# An antibody Fv against a DUF192 domain-containing protein

An arginine lies one residue from the N terminus of the target, a DUF192 domain-containing protein from Chengkuizengella. It shares a surface with several lysines, a loop bearing an aspartate and two valines, and the chain's C-terminal end. All structures and changes in binding described here are computed, not measured.

Target: MRVINQGNDVVIAKQVRSAHTFFSRLKGLMFKKHFFHDDALHITPCSQIHTYFMKFPIDVVYLNVDFKVVGIEQNLSPWKLGKKFKHVKSVIELPPGSVKKTGLNTGDTIYFKKN

Starting Fv: VH: EVKLHQSGAELVNPGASVKISCKAPGYNNTNYYFEWVKQRPGHGLEWIGEILLGDGETNYNEKFKDKATFTADTSSNTAYMQLSSLTSDDSAVYYCAKGAFRYWGQGTTVTVSS VL: DIELTQSPSSMYASLGERVTITCKASQDVYKGLNWFQQKPGKSPKTLIYHSNKLLDGVPSRFSGSGSGQDYSLIISSLEFEDMGIYYCLQNFEVPETFGGGTKLELK

A model of the two together, with the target as the first chain:
């Protein structure tokens, strides 16, 4: 799957892995040194994340049920609890700097495309 | 009103190759896929494939993988499609597009002589 | 590959008439369905993206609807300038695929 900004069709991530299972959602990126091949992680369902046991910062994008961005945290350091935002149904974790590089903003809508 | 500029029409012999260029205006095209489409009378529109300008990652329609080769020049914001081993079936108008077809080129007519 | 079946293949319509063109996908495309207009000798022009989103500069008489496998393009009141060929495209899954087209002619 790739992640794309619906409004301007900028590619946010070329590949996104999904975490749907209890253990996949719990594990996330814990103990990793970096994203595997700079892929993104889509955690669903999810309303809040943490960076405990992580070894690198991340960009975090909070999505409602319609994949509208309702919150963003850029460059979230390891050993932090993510902010709470209203109406969050899933979260995308991205390599640090991805939000700035792609120009993604709160209020934008994203979509997935199968590779 | 972003428009893509494609190279001019080609008249070529069977068995030859052609290379079509597609230049985008502006900056920061690295996060966009450039799409390639074939149109023949009576066959509608066919998706040939795409290339991500920034890193050259490609996806081909299996039908065209032995026919078309994509390249990109990030510094000039230009995508290329090379068509090889041309036959009369390759005579068509070829379009490039960007941003999930939000922006189209003007088309390049390729005519393979019989 | 996802097949798109577009209906009708051609039609005649009068000025001011409501026109509906349909596109059926062989599987769910999750609103990854787009509509284009092509006039003779011109490049295709995007009208609708993501099933029902109108591209800026497209007249409000155009609308799109649908989800799952069934999608429609609607022209609420046909204008002379709307003559041409209409195509649907799914961009949910690679390879992207086009419908066969609908030729719209003035009665």
């Amino acid at each position: 799957m790739r992640v794309i900004n619906q409004g301007n069709d900028v590619v946010i991530a070329k590949q996104v892995r999904s975490a749907h299972t209890f253990f996949s959602r719990l594990k996330g990126l814990m103990f990793k040194k970096h994203f595997f091949h700079d892929d993104a992680l889509h955690i669903t369902p999810c309303s809040q994340i943490h960076t405990y046991f992580m070894k690198f910062p991340i960009d975090v994008v909070y999505l409602n049920v319609d994949f509208k961005v309702v919150g963003i945290e850029q460059n979230l350091s390891p050993w932090k609890l993510g902010k709470k935002f209203k109406h969050v149904k899933s979260v995308i974790e991205l390599p640090p700097g991805s939000v700035k590089k792609t120009g993604l903003n709160t209020g934008d809508t994203i979509y997935f495309k199968k590779n | 009103e972003v428009k893509l500029h494609q190279s001019g029409a080609e008249l070529v012999n069977p068995g030859a190759s052609v290379k079509i260029s597609c230049k985008a205006p502006g900056y920061n095209n690295t996060n966009y896929y450039f799409e390639w489409v074939k149109q023949r009378p009576g066959h509608g529109l066919e998706w040939i494939g795409e290339i991500l300008l920034g890193d050259g990652e490609t996806n081909y329609n299996e039908k065209f993988k032995d026919k078309a080769t994509f390249t990109a020049d990030t510094s000039s914001n230009t995508a290329y499609m090379q068509l090889s081993s041309l036959t009369s079936d390759d005579s068509a108008v070829y379009y490039c597009a960007k941003g999930a077809f939000r922006y189209w080129g003007q088309g390049t007519t390729v005519t393979v002589s019989s | 590959d996802i097949e798109l079946t577009q209906s009708p293949s051609s039609m005649y319509a009068s000025l001011g008439e409501r026109v509906t063109i349909t596109c059926k996908a062989s599987q769910d495309v999750y609103k990854g369905l787009n509509w284009f207009q092509q006039k003779p000798g011109k490049s295709p022009k995007t009208l609708i993206y993501h099933s029902n989103k109108l591209l800026d500069g497209v007249p409000s008489r155009f609308s799109g609807s649908g989800s799952g496998q069934d999608y429609s393009l609607i022209i609420s009141s046909l204008e002379f300038e709307d003559m041409g060929i209409y195509y649907c495209l799914q961009n949910f899954e690679v390879p992207e695929t086009f419908g066969g087209g609908t030729k719209l002619e003035l009665k």

Binder residues carry the prefix VH or VL, and unprefixed residues belong to the target. Numbering runs sequentially along each chain, following no antibody scheme. Each step is made on, and compared with, the best design so far, called the reference.

## Step 1: VH E50->F + VL F92->W

VH E50, in CDR-H2, forms salt bridges with R2 and K113. VL F92, in CDR-L3, lies against M1 and K114, whose backbone it hydrogen-bonds. The double mutant shows enhanced predicted binding and becomes the reference.

VH F50 replaces the salt bridges with packing against the same residues, while VH E57 takes up pairing with R2. The larger ring of VL W92 also reaches F112 and K113. Broader packing may help, but neither change is tested alone here.

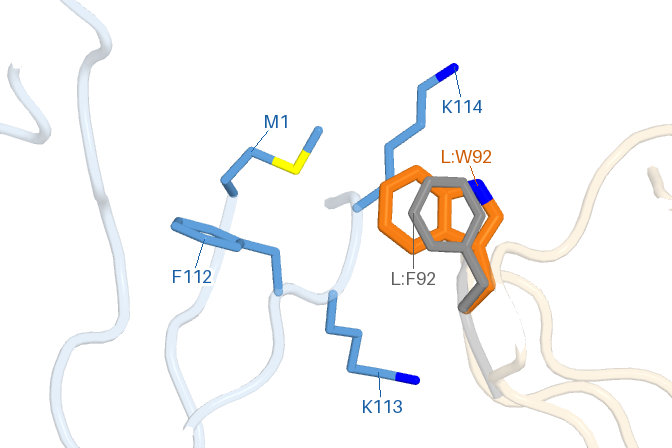
VL F92->W beside M1, F112, K113 and K114, with the old side chain gray, the new one orange and target residues blue. The close-ups each come from a single predicted structure, whose polar contacts are dashed; the discussion ignores those that don't recur across predictions.

## Step 2: VH L52->F + VH A100->G + VH R102->K

VH L52 rests on V11 and K14. In CDR-H3, VH A100 grazes D9 and Y111, while VH R102 pairs with D9 and hydrogen-bonds to the backbone of Q6 and G7. Against the reference, this variant wins on predicted affinity, and all three changes are carried forward.

VH F52 covers the same residues as the leucine, VH G100 only brushes D9, and VH K102 keeps the salt bridge and the Q6 bond. The similar contacts leave the gain unexplained.

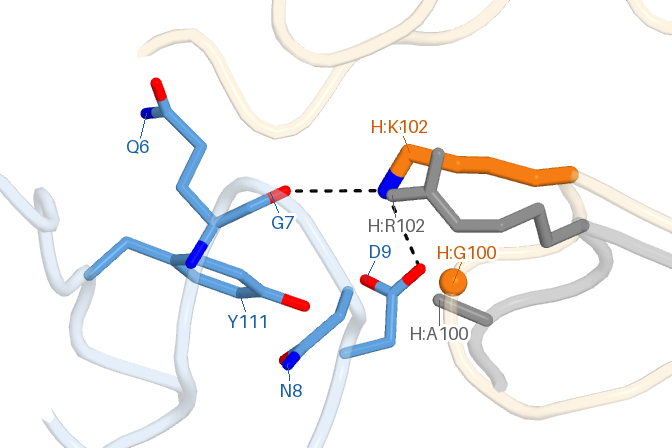
VH R102->K and VH A100->G near Q6, G7, N8, D9 and Y111.

## Step 3: VH Y32->A + VH Y33->H + VH G99->R

In CDR-H1, VH Y32 lies on D9 and V10, while VH Y33 spans R2, V11 and K14 and hydrogen-bonds to R2. VH G99 skims D9. The model suggests that these changes leave affinity far lower than before, so they are dropped.

VH A32 hardly reaches the target, and VH H33 retains only its hydrogen bond. VH R99 gains contacts with G7, N8 and D9, but these probably cannot offset the lost tyrosine surfaces, and its bulk may itself be costly.

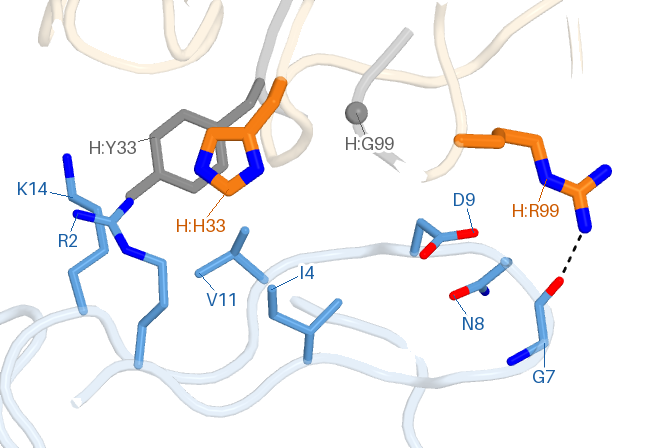
VH Y33->H and VH G99->R with R2, I4, G7, N8, D9, V11 and K14.

## Step 4: VH Y33->S + VH F50->M + VL Y49->W

VH Y33 and VH F50 both contact R2, the latter also meeting K113. The framework residue VL Y49 touches Q6. Changing all three yields a binder predicted to grip the target far less firmly, and the reference stands.

No reliable bound arrangement emerges, so the new contacts are unknown. Losing the VH Y33 ring is one possible cause.

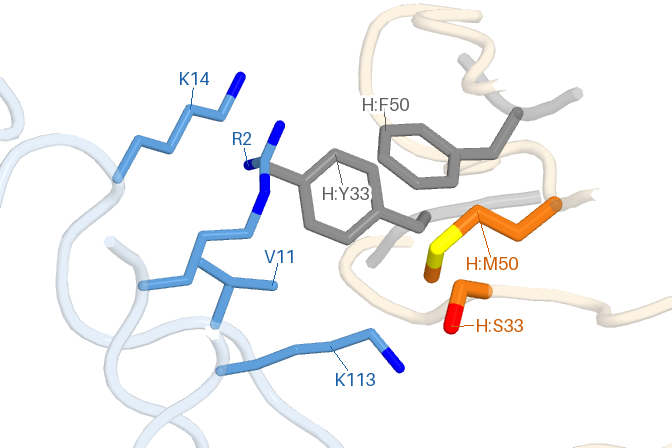
VH Y33->S and VH F50->M with R2, V11, K14 and K113.

## Step 5: VH F52->I

VH F52 covers V11 and K14. In the isoleucine mutant, predicted binding is diminished, and the phenylalanine stays.

VH I52 makes only glancing contact with R2, V11 and K14, and neighbouring CDR-H1 contacts shift. A flat ring seems to cover the valine and the lysine's hydrocarbon stem better than a short, branched side chain does.

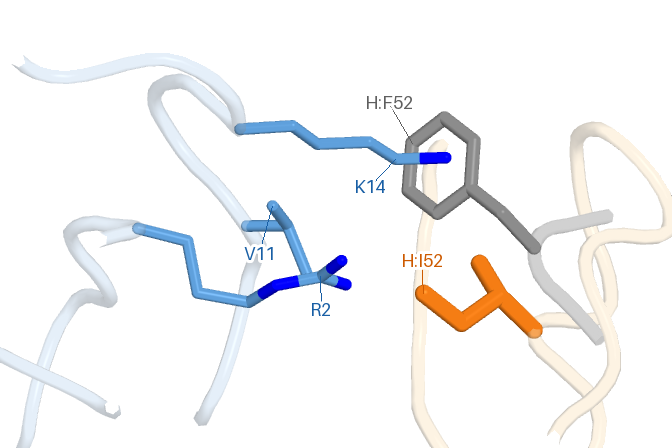
VH F52->I beside R2, V11 and K14.

## Step 6: VL S51->A

VL S51, in CDR-L2, has no consistent contact with the target. Against the reference, the alanine variant roughly ties on predicted affinity and is not kept.

The alanine also stays clear of the target, which probably explains why the hydroxyl is dispensable.

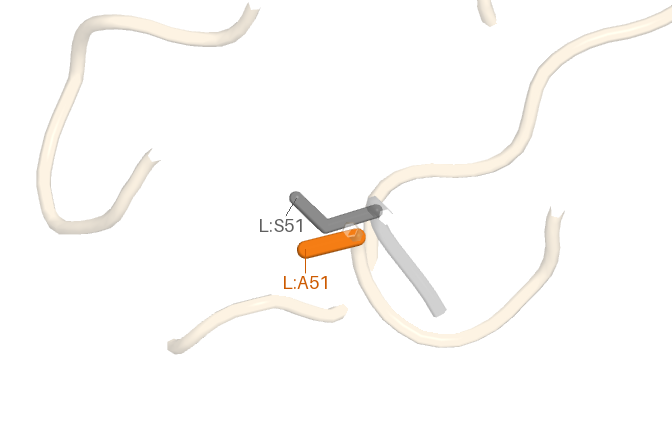
VL S51->A, with no target residue near enough to draw.

## Step 7: VH F50->E

VH F50 sits against R2 and K113, and this change restores the original glutamate. The model suggests that it leaves affinity higher than before, making this the new reference.

VH E50 forms a salt bridge with R2, which VH E57 relinquishes. VL V94 regains its backbone bond to K114, and VL E96 settles against K113. A carboxylate appears to suit this basic patch better than a ring, so step 1 may have succeeded despite VH E50->F.

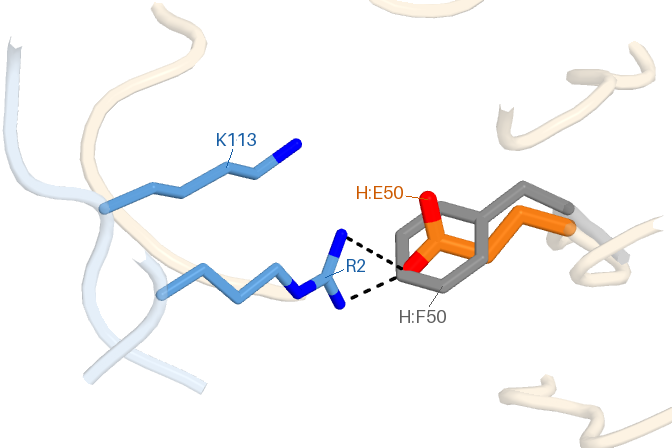
VH F50->E beside R2 and K113.

## Step 8: VL W92->F

VL W92 touches M1, F112, K113 and K114. Returning to phenylalanine yields a binder predicted to grip the target about as firmly, and the reference keeps its tryptophan.

VL F92 retains only its K114 contacts, including the backbone bond, while VH E50 adds a salt bridge to K113, perhaps compensating. Tryptophan shows no clear advantage in this background, so the gain in step 1 remains unassigned.

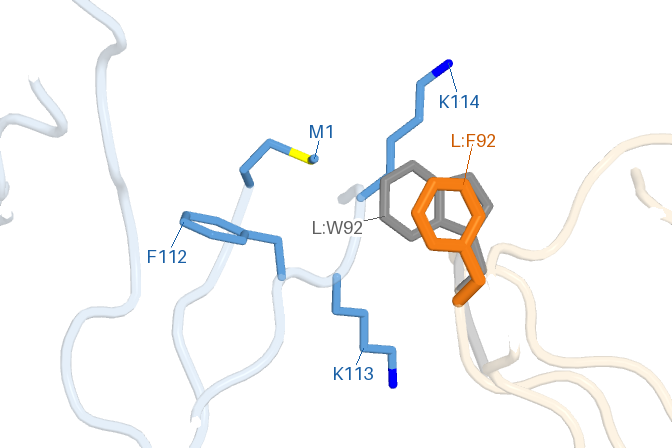
VL W92->F with M1, F112, K113 and K114.

## Step 9: VH G99->S

VH G99 makes only faint contact with D9. Predicted binding is diminished in the serine mutant, which is set aside.

VH S99 presses against D9, yet the extra contact brings no benefit. Space may be tight, or the loop may need a backbone shape that glycine adopts easily. Either would also fit the arginine of step 3.

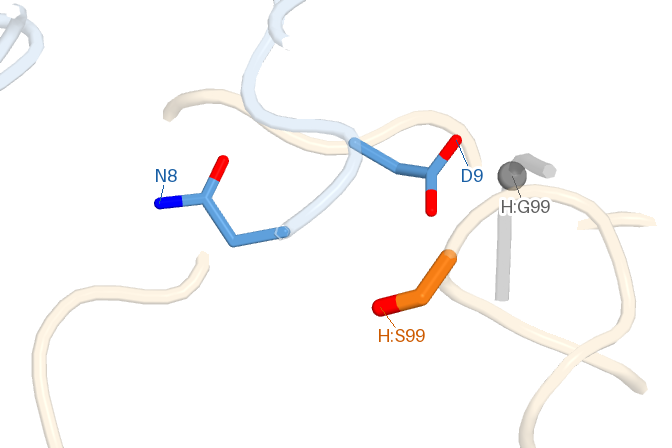
VH G99->S beside N8 and D9.

## Step 10: VH Y33->T + VH E57->D + VL V94->R

VH Y33 spans R2, V11 and K14, and VH E57 pairs with K14. VL V94 bonds to the K114 backbone and touches N115. Against the reference, the triple variant loses on predicted affinity and is discarded.

VH D57 pairs with both R2 and K14, but VH T33 scarcely reaches R2, and VH Y32 loses its hold on N8, D9 and V10. VL R94 gives up the backbone bond and brings positive charge near R2 and K113. Lost packing and repulsion could both contribute.

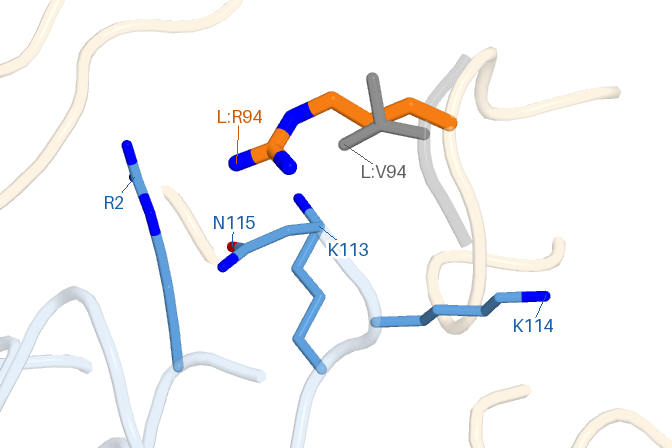
VL V94->R among R2, K113, K114 and N115.

## Step 11: VH G100->L

VH G100 lies at the edge of contact with D9 and Y111. The model suggests that leucine leaves affinity far lower than before, so glycine remains.

VH L100 reaches I4 and Y111, but the backbone bond between VL V94 and K114 disappears. The bulky side chain may displace the target despite making attractive hydrophobic contacts.

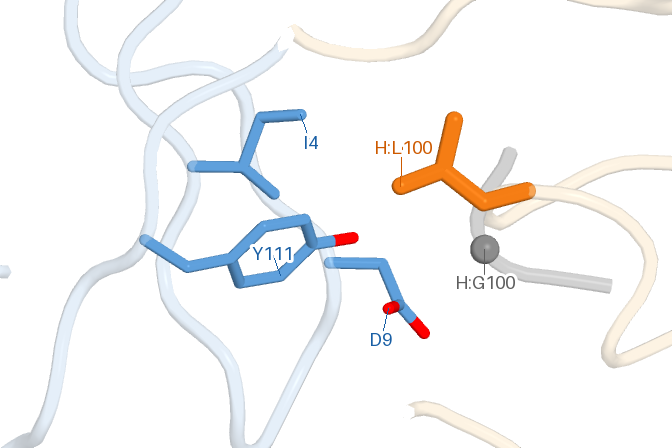
VH G100->L with I4, D9 and Y111.

## Step 12: VL N91->K + VL E93->Q

VL N91 grazes Y111 and K113, while VL E93 forms a salt bridge with K114. The pair of changes yields a binder expected to grip the target about as firmly, and the reference is unchanged.

VL K91 lies against Y111 and makes a backbone hydrogen bond to K113. VL Q93 still touches K114 without the charge pairing, and VL V94 and VL E96 lose some packing. Gains and losses may cancel.

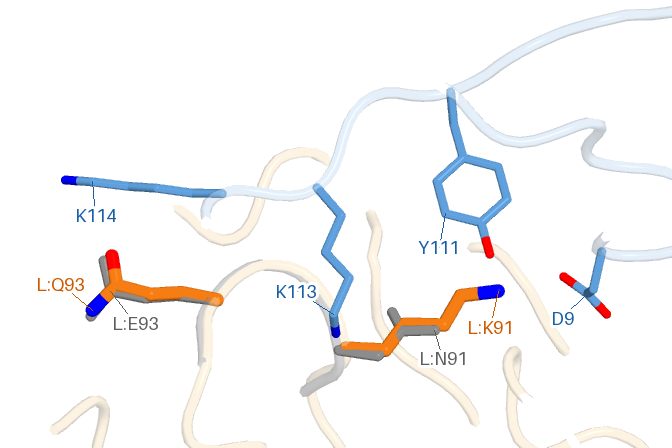
VL N91->K and VL E93->Q near D9, Y111, K113 and K114.

## Step 13: VH F52->L + VL W92->F + VL E93->D

VH F52 covers V11 and K14, VL W92 spans M1 and F112 through K114, and VL E93 pairs with K114. The triple mutant has diminished predicted binding and is not adopted.

VH L52 loses V11, VL F92 keeps M1 and K114, and VL D93 preserves the salt bridge. Because VL W92->F alone is about neutral and VH F52->I alone is unfavorable, losing the VH ring is the leading suspect, though the aspartate may contribute.

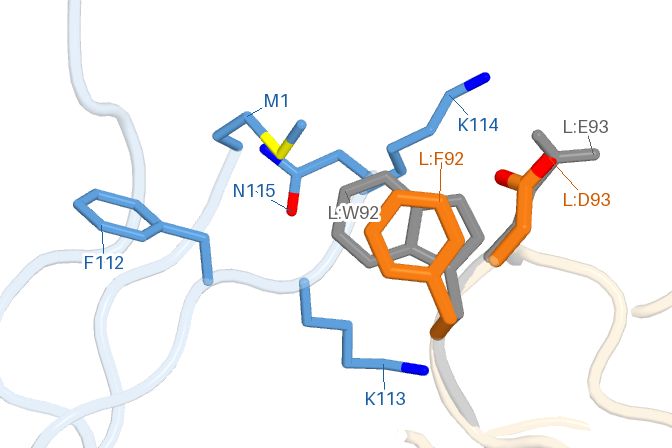
VL W92->F and VL E93->D with M1, F112, K113, K114 and N115.

## Step 14: VH G100->R + VL N91->M

Both VH G100 and VL N91 brush Y111, with the glycine also near D9 and the asparagine near K113. Against the reference, this variant loses heavily on predicted affinity and is dropped.

VH R100 reaches I4, and VL M91 makes a backbone bond to K113. As in step 11, VL V94 loses its bond to K114, again suggesting too much bulk at VH position 100.

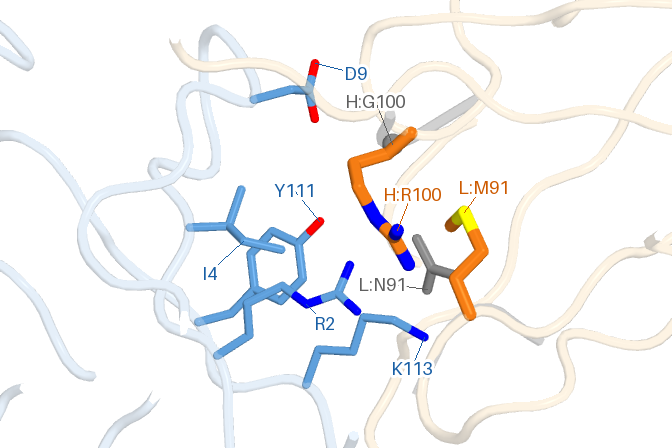
VH G100->R and VL N91->M with R2, I4, D9, Y111 and K113.

## Step 15: VH N31->Q + VH F52->V + VL V94->I

VH N31 touches V10 and hydrogen-bonds to the backbones of V11 and K101. VH F52 covers V11 and K14, and VL V94 holds K114 and N115. The model suggests that these changes leave affinity far lower than before, and none is retained.

The complex cannot be placed with confidence, so the cause is uncertain. Removing the VH F52 ring may contribute, as step 5 suggests.

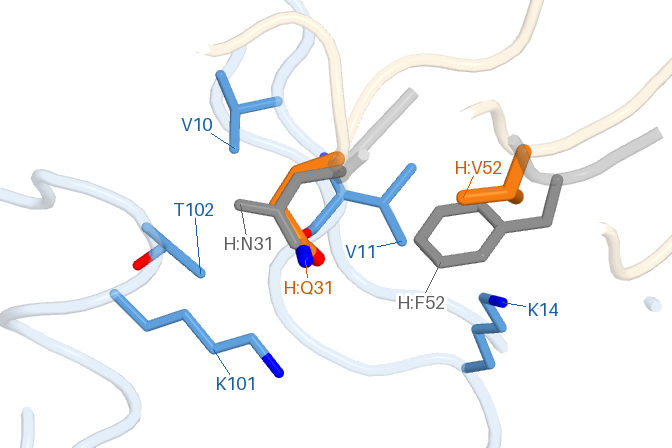
VH N31->Q and VH F52->V with V10, V11, K14, K101 and T102.

## The resulting design

The best design is the reference from step 7, which differs from the start by VH L52->F + VH A100->G + VH R102->K + VL F92->W. Its predicted binding is far better than the starting Fv's, and its interface is modelled with confidence.

Final Fv: VH: EVKLHQSGAELVNPGASVKISCKAPGYNNTNYYFEWVKQRPGHGLEWIGEIFLGDGETNYNEKFKDKATFTADTSSNTAYMQLSSLTSDDSAVYYCAKGGFKYWGQGTTVTVSS VL: DIELTQSPSSMYASLGERVTITCKASQDVYKGLNWFQQKPGKSPKTLIYHSNKLLDGVPSRFSGSGSGQDYSLIISSLEFEDMGIYYCLQNWEVPETFGGGTKLELK

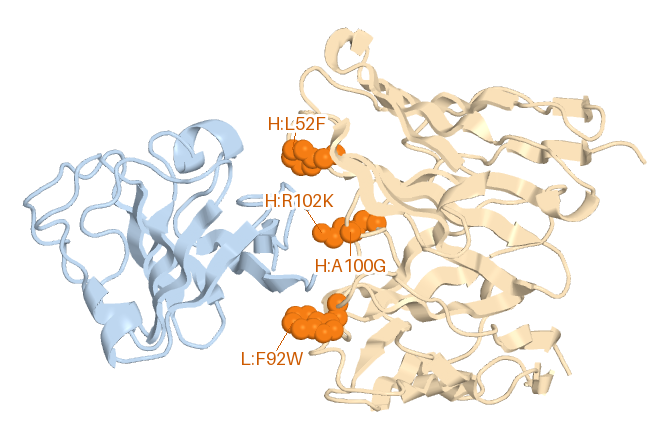
The final complex, with the target pale blue, the binder pale orange and side chains that differ from the start as orange spheres.

## What this target wants from a binder

The predictions favor acidic side chains facing the basic residues: VH E50 at R2, VH D55 and VH E57 at K14, and VL E96 at K113. VL E93 pairs with K114, although that charge appears negotiable. Conversely, D9 is met by a positive side chain, VH K102.

Aromatic rings are favored over the stretch from D9 to K14, most clearly VH F52, with less direct support for VH Y32 and VH Y33. Either tryptophan or phenylalanine serves at VL position 92. Backbone hydrogen bonds from VH N31 to V11, and from VL W92 and VL V94 to K114, secure both sides of the site.

The predictions also favor glycine at VH positions 99 and 100, where added contact accompanies weaker modelled binding. They argue against bulk there, against aliphatic replacements for VH F52 and, more tentatively, against shrinking the CDR-H1 tyrosines or placing positive charge at VL position 94.